The target is an allene oxide cyclase barrel-like domain-containing protein from Actinomycetes.

Target sequence: MLELRMIEKTTKIHMNMEVDPRHVPVGWVALYFDDLYDESGTELIGKAYGVNHAIGERKSDGHMIQYVTEQFHLEDGSLCAEGPMDRQAVIAQEWVQIPVKGTAGIYLGMSGLWSWRLIDLTDPLIPLVSNIKLGP

Starting minibinder: MSSSFKSKQELLRALMKKLVSLFFKIMKKKIDNGDDDFDLTDEEMKELDALFDEFSKVNNELQEQ

Computed backbone of the complex, before any changes:
């Protein structure tokens, strides 16, 4: 079992439309570029980039469901996480979990969960606590 | 329900896959080259924006139906 504990900060984001982050419409797409820091948030340890896409409202509760694809590049290898997430949980700063696979380096052949939450919705860098747990 | 609606859904999914593929190709190249600057060039932005525009057009048409 391997664990990565990181802080992510968004350095750039490019969207197909301007949105209220609390009420994004179906079809909203964001491309983003993140710096990855160690757990203290001070040492740069890698880069990440990804795509968020608002796909539709869940019928049971009306929550907007997003689909995320994020690639992580670290010194020792790379990983890719992909899956749906509840945007209401995201903006409530709750933990969300996305399946992840190692795609290169020491992570190759491993899989697990990417668990993350927003730290501060008002920070323009959109900081995340970002944890990856991997097993064989 | 019309076949046009289902065809637009399939087109939207295909455009999203193209967008992800293009964006990740661009970013992987920057990382492989050892670039510290992840800014998109004007040409890269133009390619991505073309897909964004097409995606948004199809999405808007789908939402109107």
């Amino acid at each position: 079992m391997l664990e990565l504990r990181m802080i992510e900060k968004t350095t750039k984001i490019h969207m197909n439309m301007e949105v209220d982050p609390r009420h994004v419409p179906v079809g909203w797409v964001a491309l983003y570029f993140d710096d990855l820091y160690d757990e203290s948030g001070t040492e740069l340890i890698g880069k990440a980039y990804g795509v968020n896409h608002a796909i539709g409202e869940r019928k049971s509760d009306g929550h907007m469901i997003q689909y995320v694809t994020e690639q992580f590049h670290l010194e020792d290898g790379s990983l890719c996480a992909e899956g749906p997430m509840d945007r209401q949980a995201v903006i409530a700063q709750e933990w969300v979990q996305i399946p992840v696979k190692g795609t290169a380096g020491i992570y190759l052949g491993m899989s697990g969960l990417w668990s993350w939450r927003l730290i501060d919705l008002t920070d323009p860098l959109i900081p995340l606590v970002s944890n990856i747990k991997l097993g064989p | 329900m019309s076949s046009s609606f289902k065809s637009k859904q399939e087109l939207l999914r295909a455009l999203m896959k193209k967008l992800v593929s293009l964006f990740f190709k661009i970013m992987k190249k920057k990382i492989d080259n050892g670039d510290d600057d992840f800014d998109l060039t004007d040409e890269e932005m133009k390619e991505l924006d073309a897909l964004f525009d097409e995606f948004s057009k199809v999405n808007n048409e789908l939402q109107e139906q």

Every structure and binding outcome here is a computed prediction, not a measurement.

## Round 1

How does the binder fare with lysine in place of Val20 and tyrosine in place of Asp36?

Result: Predicted binding improves, making this the current lead. On the first helix, Lys20 keeps valine's contact with target Val51 and adds a hydrogen bond to Thr69 and a salt bridge to Glu82. Loop residue 36 only grazes target Lys47 either way, so lysine is the likelier contributor.

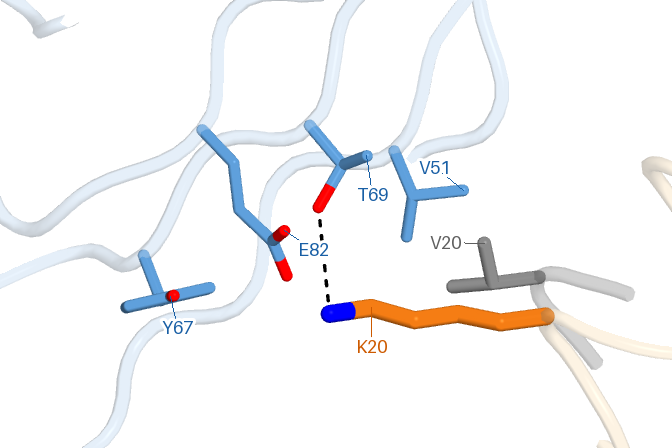
Lysine in place of Val20 near target Val51, Thr69 and Glu82, with the old side chain gray, the new one orange and target residues blue. Throughout, dashed lines are the polar contacts of just the one model drawn; the discussion ignores those that don't recur across predictions.

## Round 2

With aspartate in place of Lys20 and tyrosine in place of Phe52, is binding tighter, looser or the same?

Result: Much looser, as modelled. Asp20 hydrogen-bonds to target His53 but gives up the links to Thr69 and Glu82, whose negative charge may repel it. On the second helix, Tyr52 loses phenylalanine's contacts with target His14 and Met15.

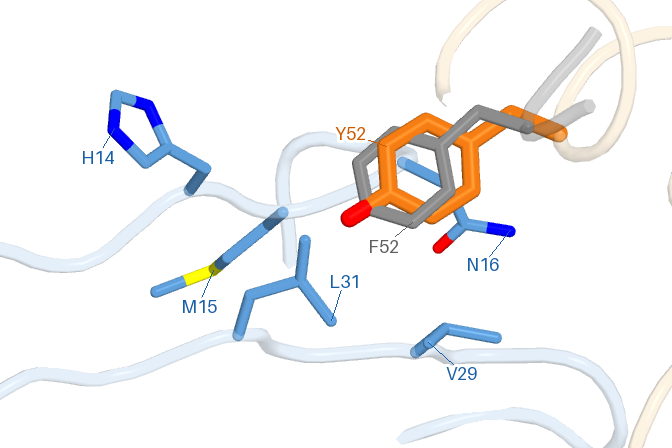
Tyrosine in place of Phe52 beside target His14, Met15, Asn16, Val29 and Leu31.

## Round 3

How do glutamate in place of Tyr36 and tyrosine in place of Phe52 change binding?

Result: They sharply erode predicted binding. Glu36 makes no lasting target contact. Tyr52 hydrogen-bonds to the backbone of target His14, but the binder's Phe23 loses target Phe33 and Val51. The added hydroxyl may disturb nearby hydrophobic packing.

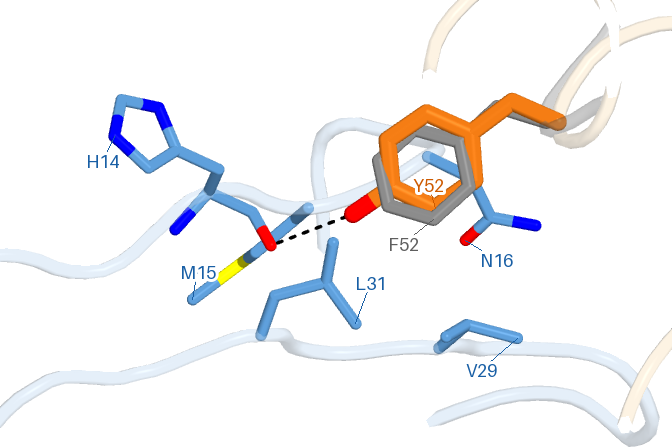
Tyrosine in place of Phe52 among target His14, Met15, Val29 and Leu31.

## Round 4

Are valine in place of Lys20 and tyrosine in place of Met27 a gain, a loss or a wash?

Result: A large predicted loss, with no reliable binding pose. Valine cannot form lysine's polar links, and a rigid tyrosine may fit poorly where flexible Met27 lies against target Phe33 and Tyr49.

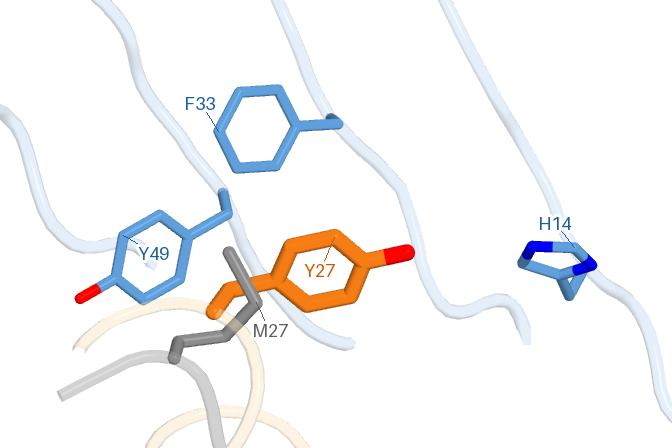
Tyrosine in place of Met27 near target His14, Phe33 and Tyr49.

## Round 5

Do leucine in place of Phe24 and valine in place of Asn59 damage binding?

Result: They do; modelled binding suffers badly. Phe24 rests on target Tyr49, Val51 and Thr69, while the smaller leucine only brushes Tyr49 and Gln71. Val59 touches target Met17 and Gly27 but cannot keep asparagine's hydrogen bond to the Val26 backbone.

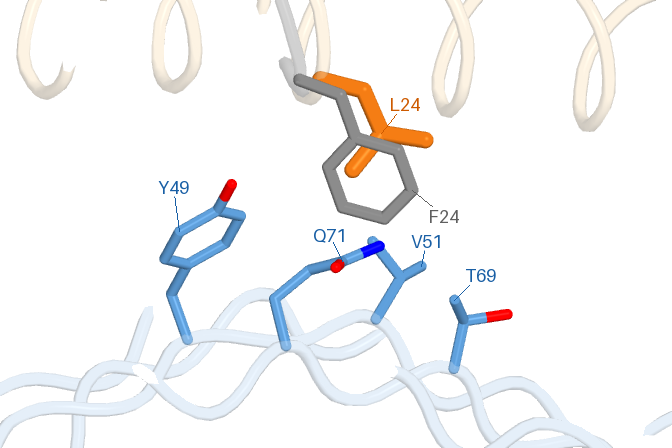
Leucine in place of Phe24 near target Tyr49, Val51, Thr69 and Gln71.

## Round 6

What comes of tyrosine in place of both Phe23 and Phe24?

Result: Predicted binding is severely impaired. The tyrosines hydrogen-bond to the backbone of target Tyr32 and Thr69, respectively. However, Tyr23 loses target Phe33 and Val51, and the binder's Lys20 loses its salt bridge. Burying hydroxyls may cost more than their bonds repay.

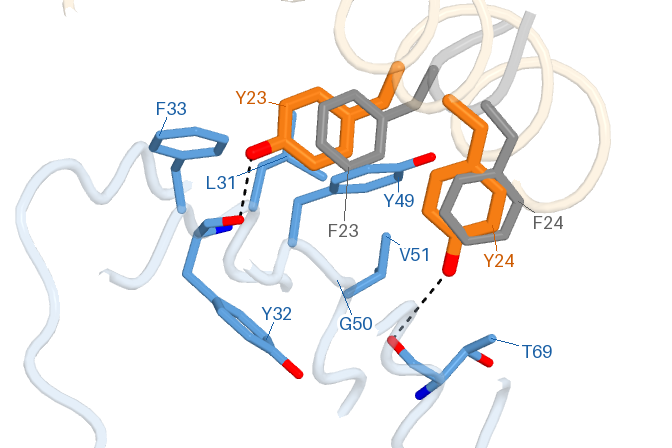
Tyrosines in place of Phe23 and Phe24 near target Leu31, Tyr32, Tyr49 and Thr69.

## Round 7

Do arginine in place of Leu19 and tyrosine in place of Phe23 tighten binding, loosen it or leave it alone?

Result: They loosen it greatly in the prediction, which finds no dependable pose. Leu19 skims target Val29 and Leu31, and Phe23 sits among Leu31, Phe33 and Val51. This greasy patch probably suits neither a charge nor a hydroxyl.

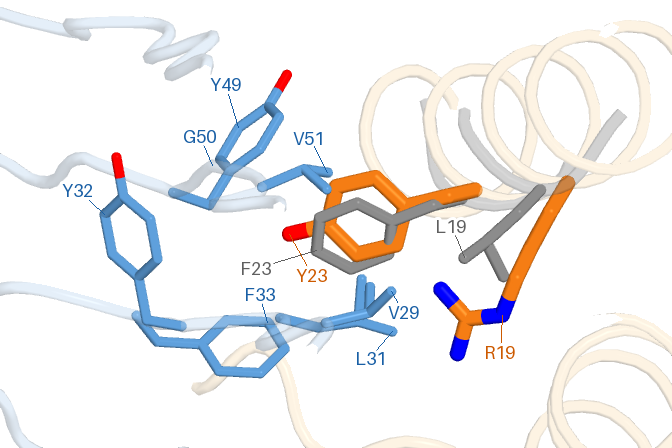
Arginine in place of Leu19 and tyrosine in place of Phe23, overlaid on the earlier pose near target Val29, Leu31 and Phe33.

## Round 8

What do glutamine in place of Ile31 and asparagine in place of Met45 do to binding?

Result: They erode predicted binding. Isoleucine touches target His73, and Gln31 adds hydrogen bonds to both His73 and Tyr49. The shorter Asn45 loses methionine's contact with target His14, which may outweigh those bonds.

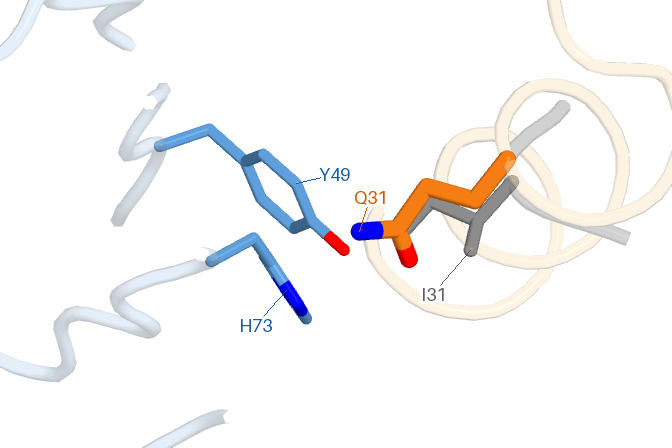
Glutamine in place of Ile31 beside target Tyr49 and His73.

## Round 9

Gain, loss or wash for isoleucine in place of Met27 and glycine in place of Phe38?

Result: A predicted gain, and this becomes the current lead. Ile27 keeps the contacts with target Phe33 and Tyr49, while Gly38 gives up phenylalanine's packing on Phe33, Lys47 and Tyr49. A more flexible loop may settle better, since the binder's Tyr36 backbone now hydrogen-bonds to target Tyr49, but neither substitution is tested alone.

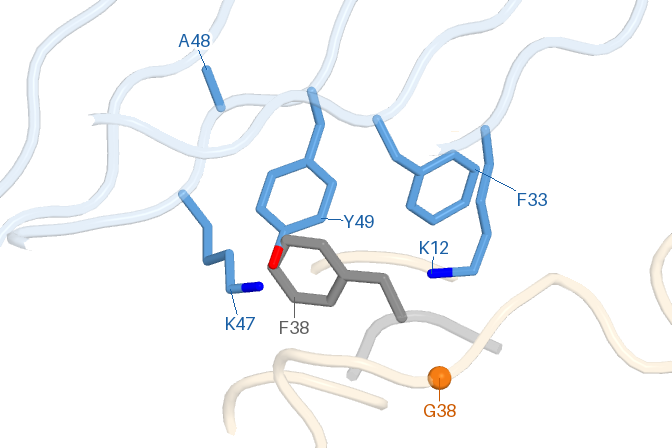
Glycine in place of Phe38 near target Lys12, Phe33, Lys47 and Tyr49.

## Round 10

Is binding harmed by aspartate in place of Leu48 and tyrosine in place of Phe52?

Result: It is; predicted binding falls steeply and no trustworthy pose emerges. Both original residues cover target Leu31, where burying a carboxylate is likely to be costly.

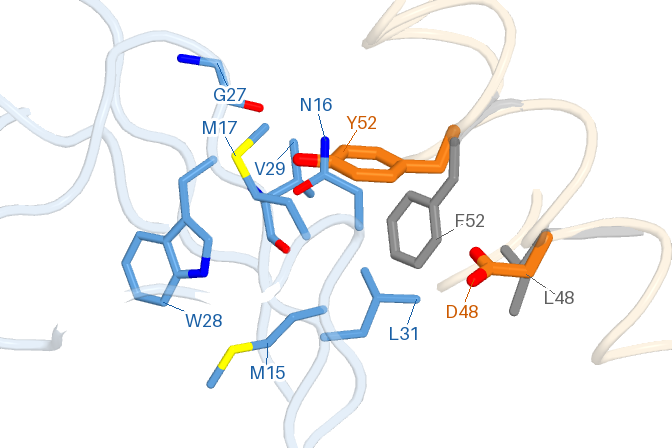
Aspartate in place of Leu48 and tyrosine in place of Phe52, overlaid on the earlier pose near target Met15, Val29 and Leu31.

## Round 11

How does the design fare with tyrosine in place of both Phe24 and Ile27?

Result: Computed binding is heavily impaired. Both positions keep their partners, and Tyr24 adds a hydrogen bond to the target's Thr69 backbone. The binder's Asp37 loses its links to target Lys12 and Lys47, but other loop bonds form, so the contacts leave the drop largely unexplained.

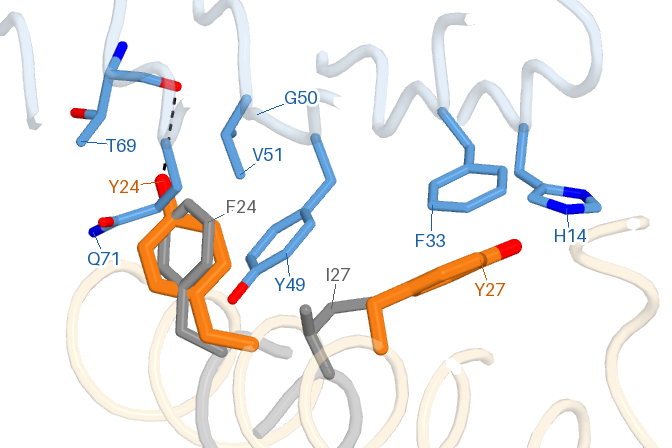
Tyrosines in place of Phe24 and Ile27 near target Phe33, Tyr49, Val51 and Thr69.

## Round 12

Tighter, looser or the same with aspartate in place of Ile31 and valine in place of Phe55?

Result: Far looser, by prediction. Asp31 keeps target His73 but loses Tyr49. Phe55 spans target Gly27, Val29 and His53, whereas valine hardly reaches Val29. Both substitutions remove hydrophobic surface, a plausible cause.

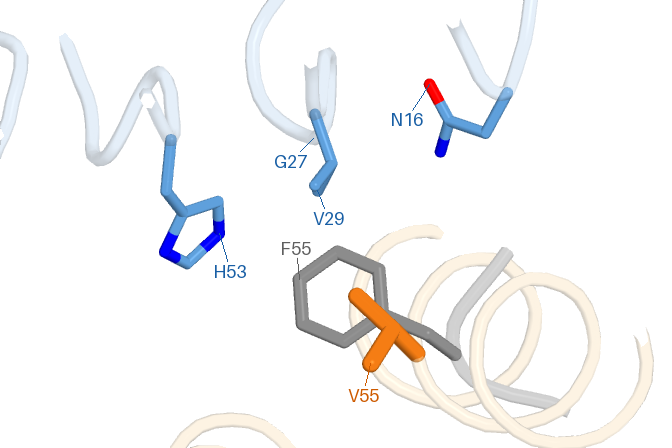
Valine in place of Phe55 near target Gly27, Val29 and His53.

## Round 13

How do glutamate in place of Met16 and tyrosine in place of Phe52 affect binding?

Result: They erode modelled binding sharply. Glu16 keeps target His53 but loses methionine's hydrophobic contact with Val29. Tyr52 again hydrogen-bonds to the target's His14 backbone. Every variant carrying Tyr52 fares poorly, although each has a second substitution.

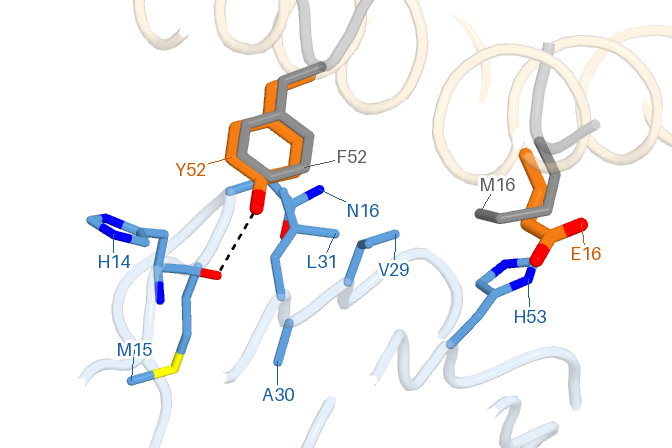
Glutamate in place of Met16 and tyrosine in place of Phe52 near target His14, Val29 and His53.

## Round 14

Are histidine in place of Ile31 and threonine in place of Met45 a gain, a loss or a wash?

Result: A predicted wash, so the current lead stays. His31 keeps isoleucine's packing on target Tyr49 and His73 and adds a hydrogen bond to Tyr49. Thr45 only grazes target His14, so a small gain and a small loss may cancel.

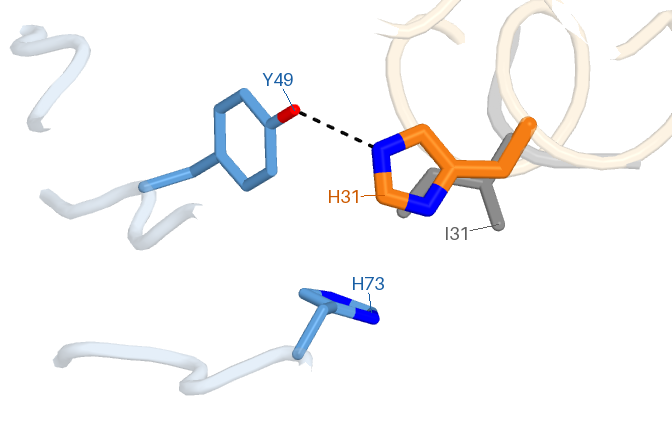
Histidine in place of Ile31 beside target Tyr49 and His73.

## Round 15

Do isoleucine in place of Leu19 and glutamate in place of Asp39 damage binding?

Result: They don't; predicted binding is about stable, and neither is kept. Position 19 stays hydrophobic and marginal. Glu39 loses aspartate's hydrogen bond to target His14, but the binder's Asp49 forms one, perhaps compensating.

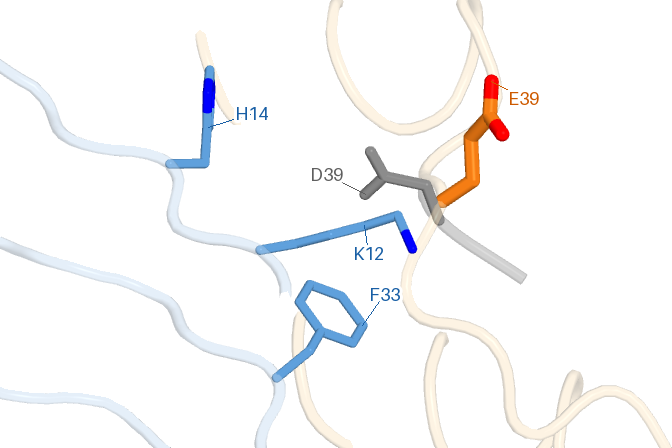
Glutamate in place of Asp39 near target Lys12, His14 and Phe33.

## Round 16

What comes of tyrosine in place of Leu12 and asparagine in place of Ser56?

Result: Predicted binding improves, and both are kept. Leu12 has no lasting target contact, while Tyr12 lies against target His53 and hydrogen-bonds to it. Asn56 retains serine's hydrogen bond to target Asn16, adding packing and a bond to its backbone. Either could account for the gain.

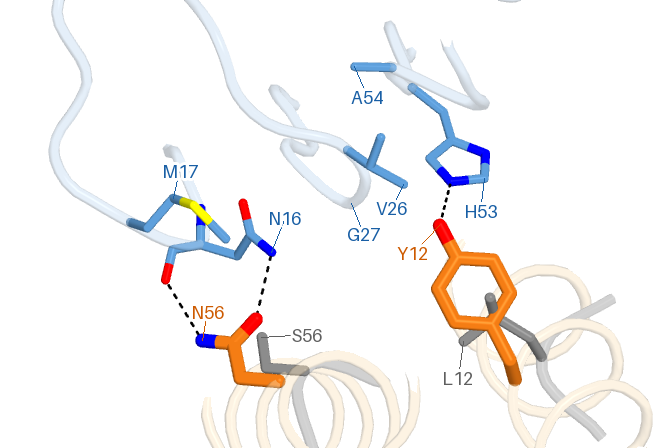
Tyrosine in place of Leu12 and asparagine in place of Ser56 near target Asn16 and His53.

## What this target wants

The best design combines rounds 1, 9 and 16, and is predicted to bind far better than the start, with a confidently modelled interface.

Final sequence: MSSSFKSKQELYRALMKKLKSLFFKIIKKKIDNGDYDGDLTDEEMKELDALFDEFNKVNNELQEQ

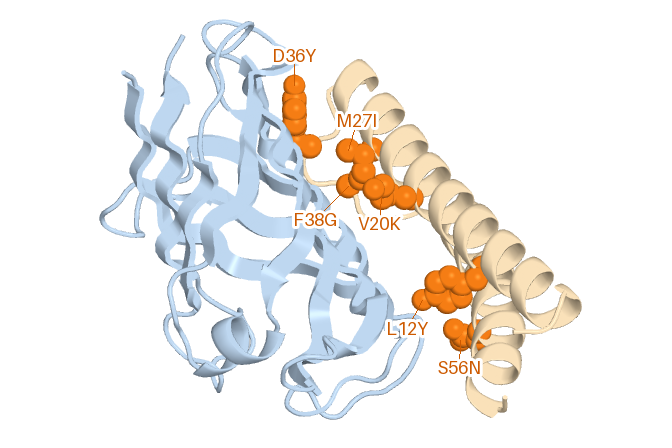
The final complex, with the target pale blue, the binder pale orange and side chains that differ from the start as orange spheres.

Although the substitutions all come in pairs, the predictions favor a hydrophobic core on the target's strands. The binder's Phe23, Phe24, Phe52 and Phe55 cover target Val29, Leu31, Phe33, Tyr49 and Val51, supported by aliphatic side chains at binder positions 16, 27 and 48.

Around that core, they favor polar partners: binder Lys20 for target Glu82 and Thr69, Tyr12 for target His53, Asn56 for target Asn16, and Asn59 for the target's Val26 backbone. The binder's loop tolerates glycine at 38, and position 31 accepts isoleucine or histidine.

They disfavor tyrosine at binder positions 23, 24, 27 and 52, even where it adds a hydrogen bond, along with smaller side chains at 24 and 55, acidic ones at 16, 20, 31 and 48, and arginine at 19.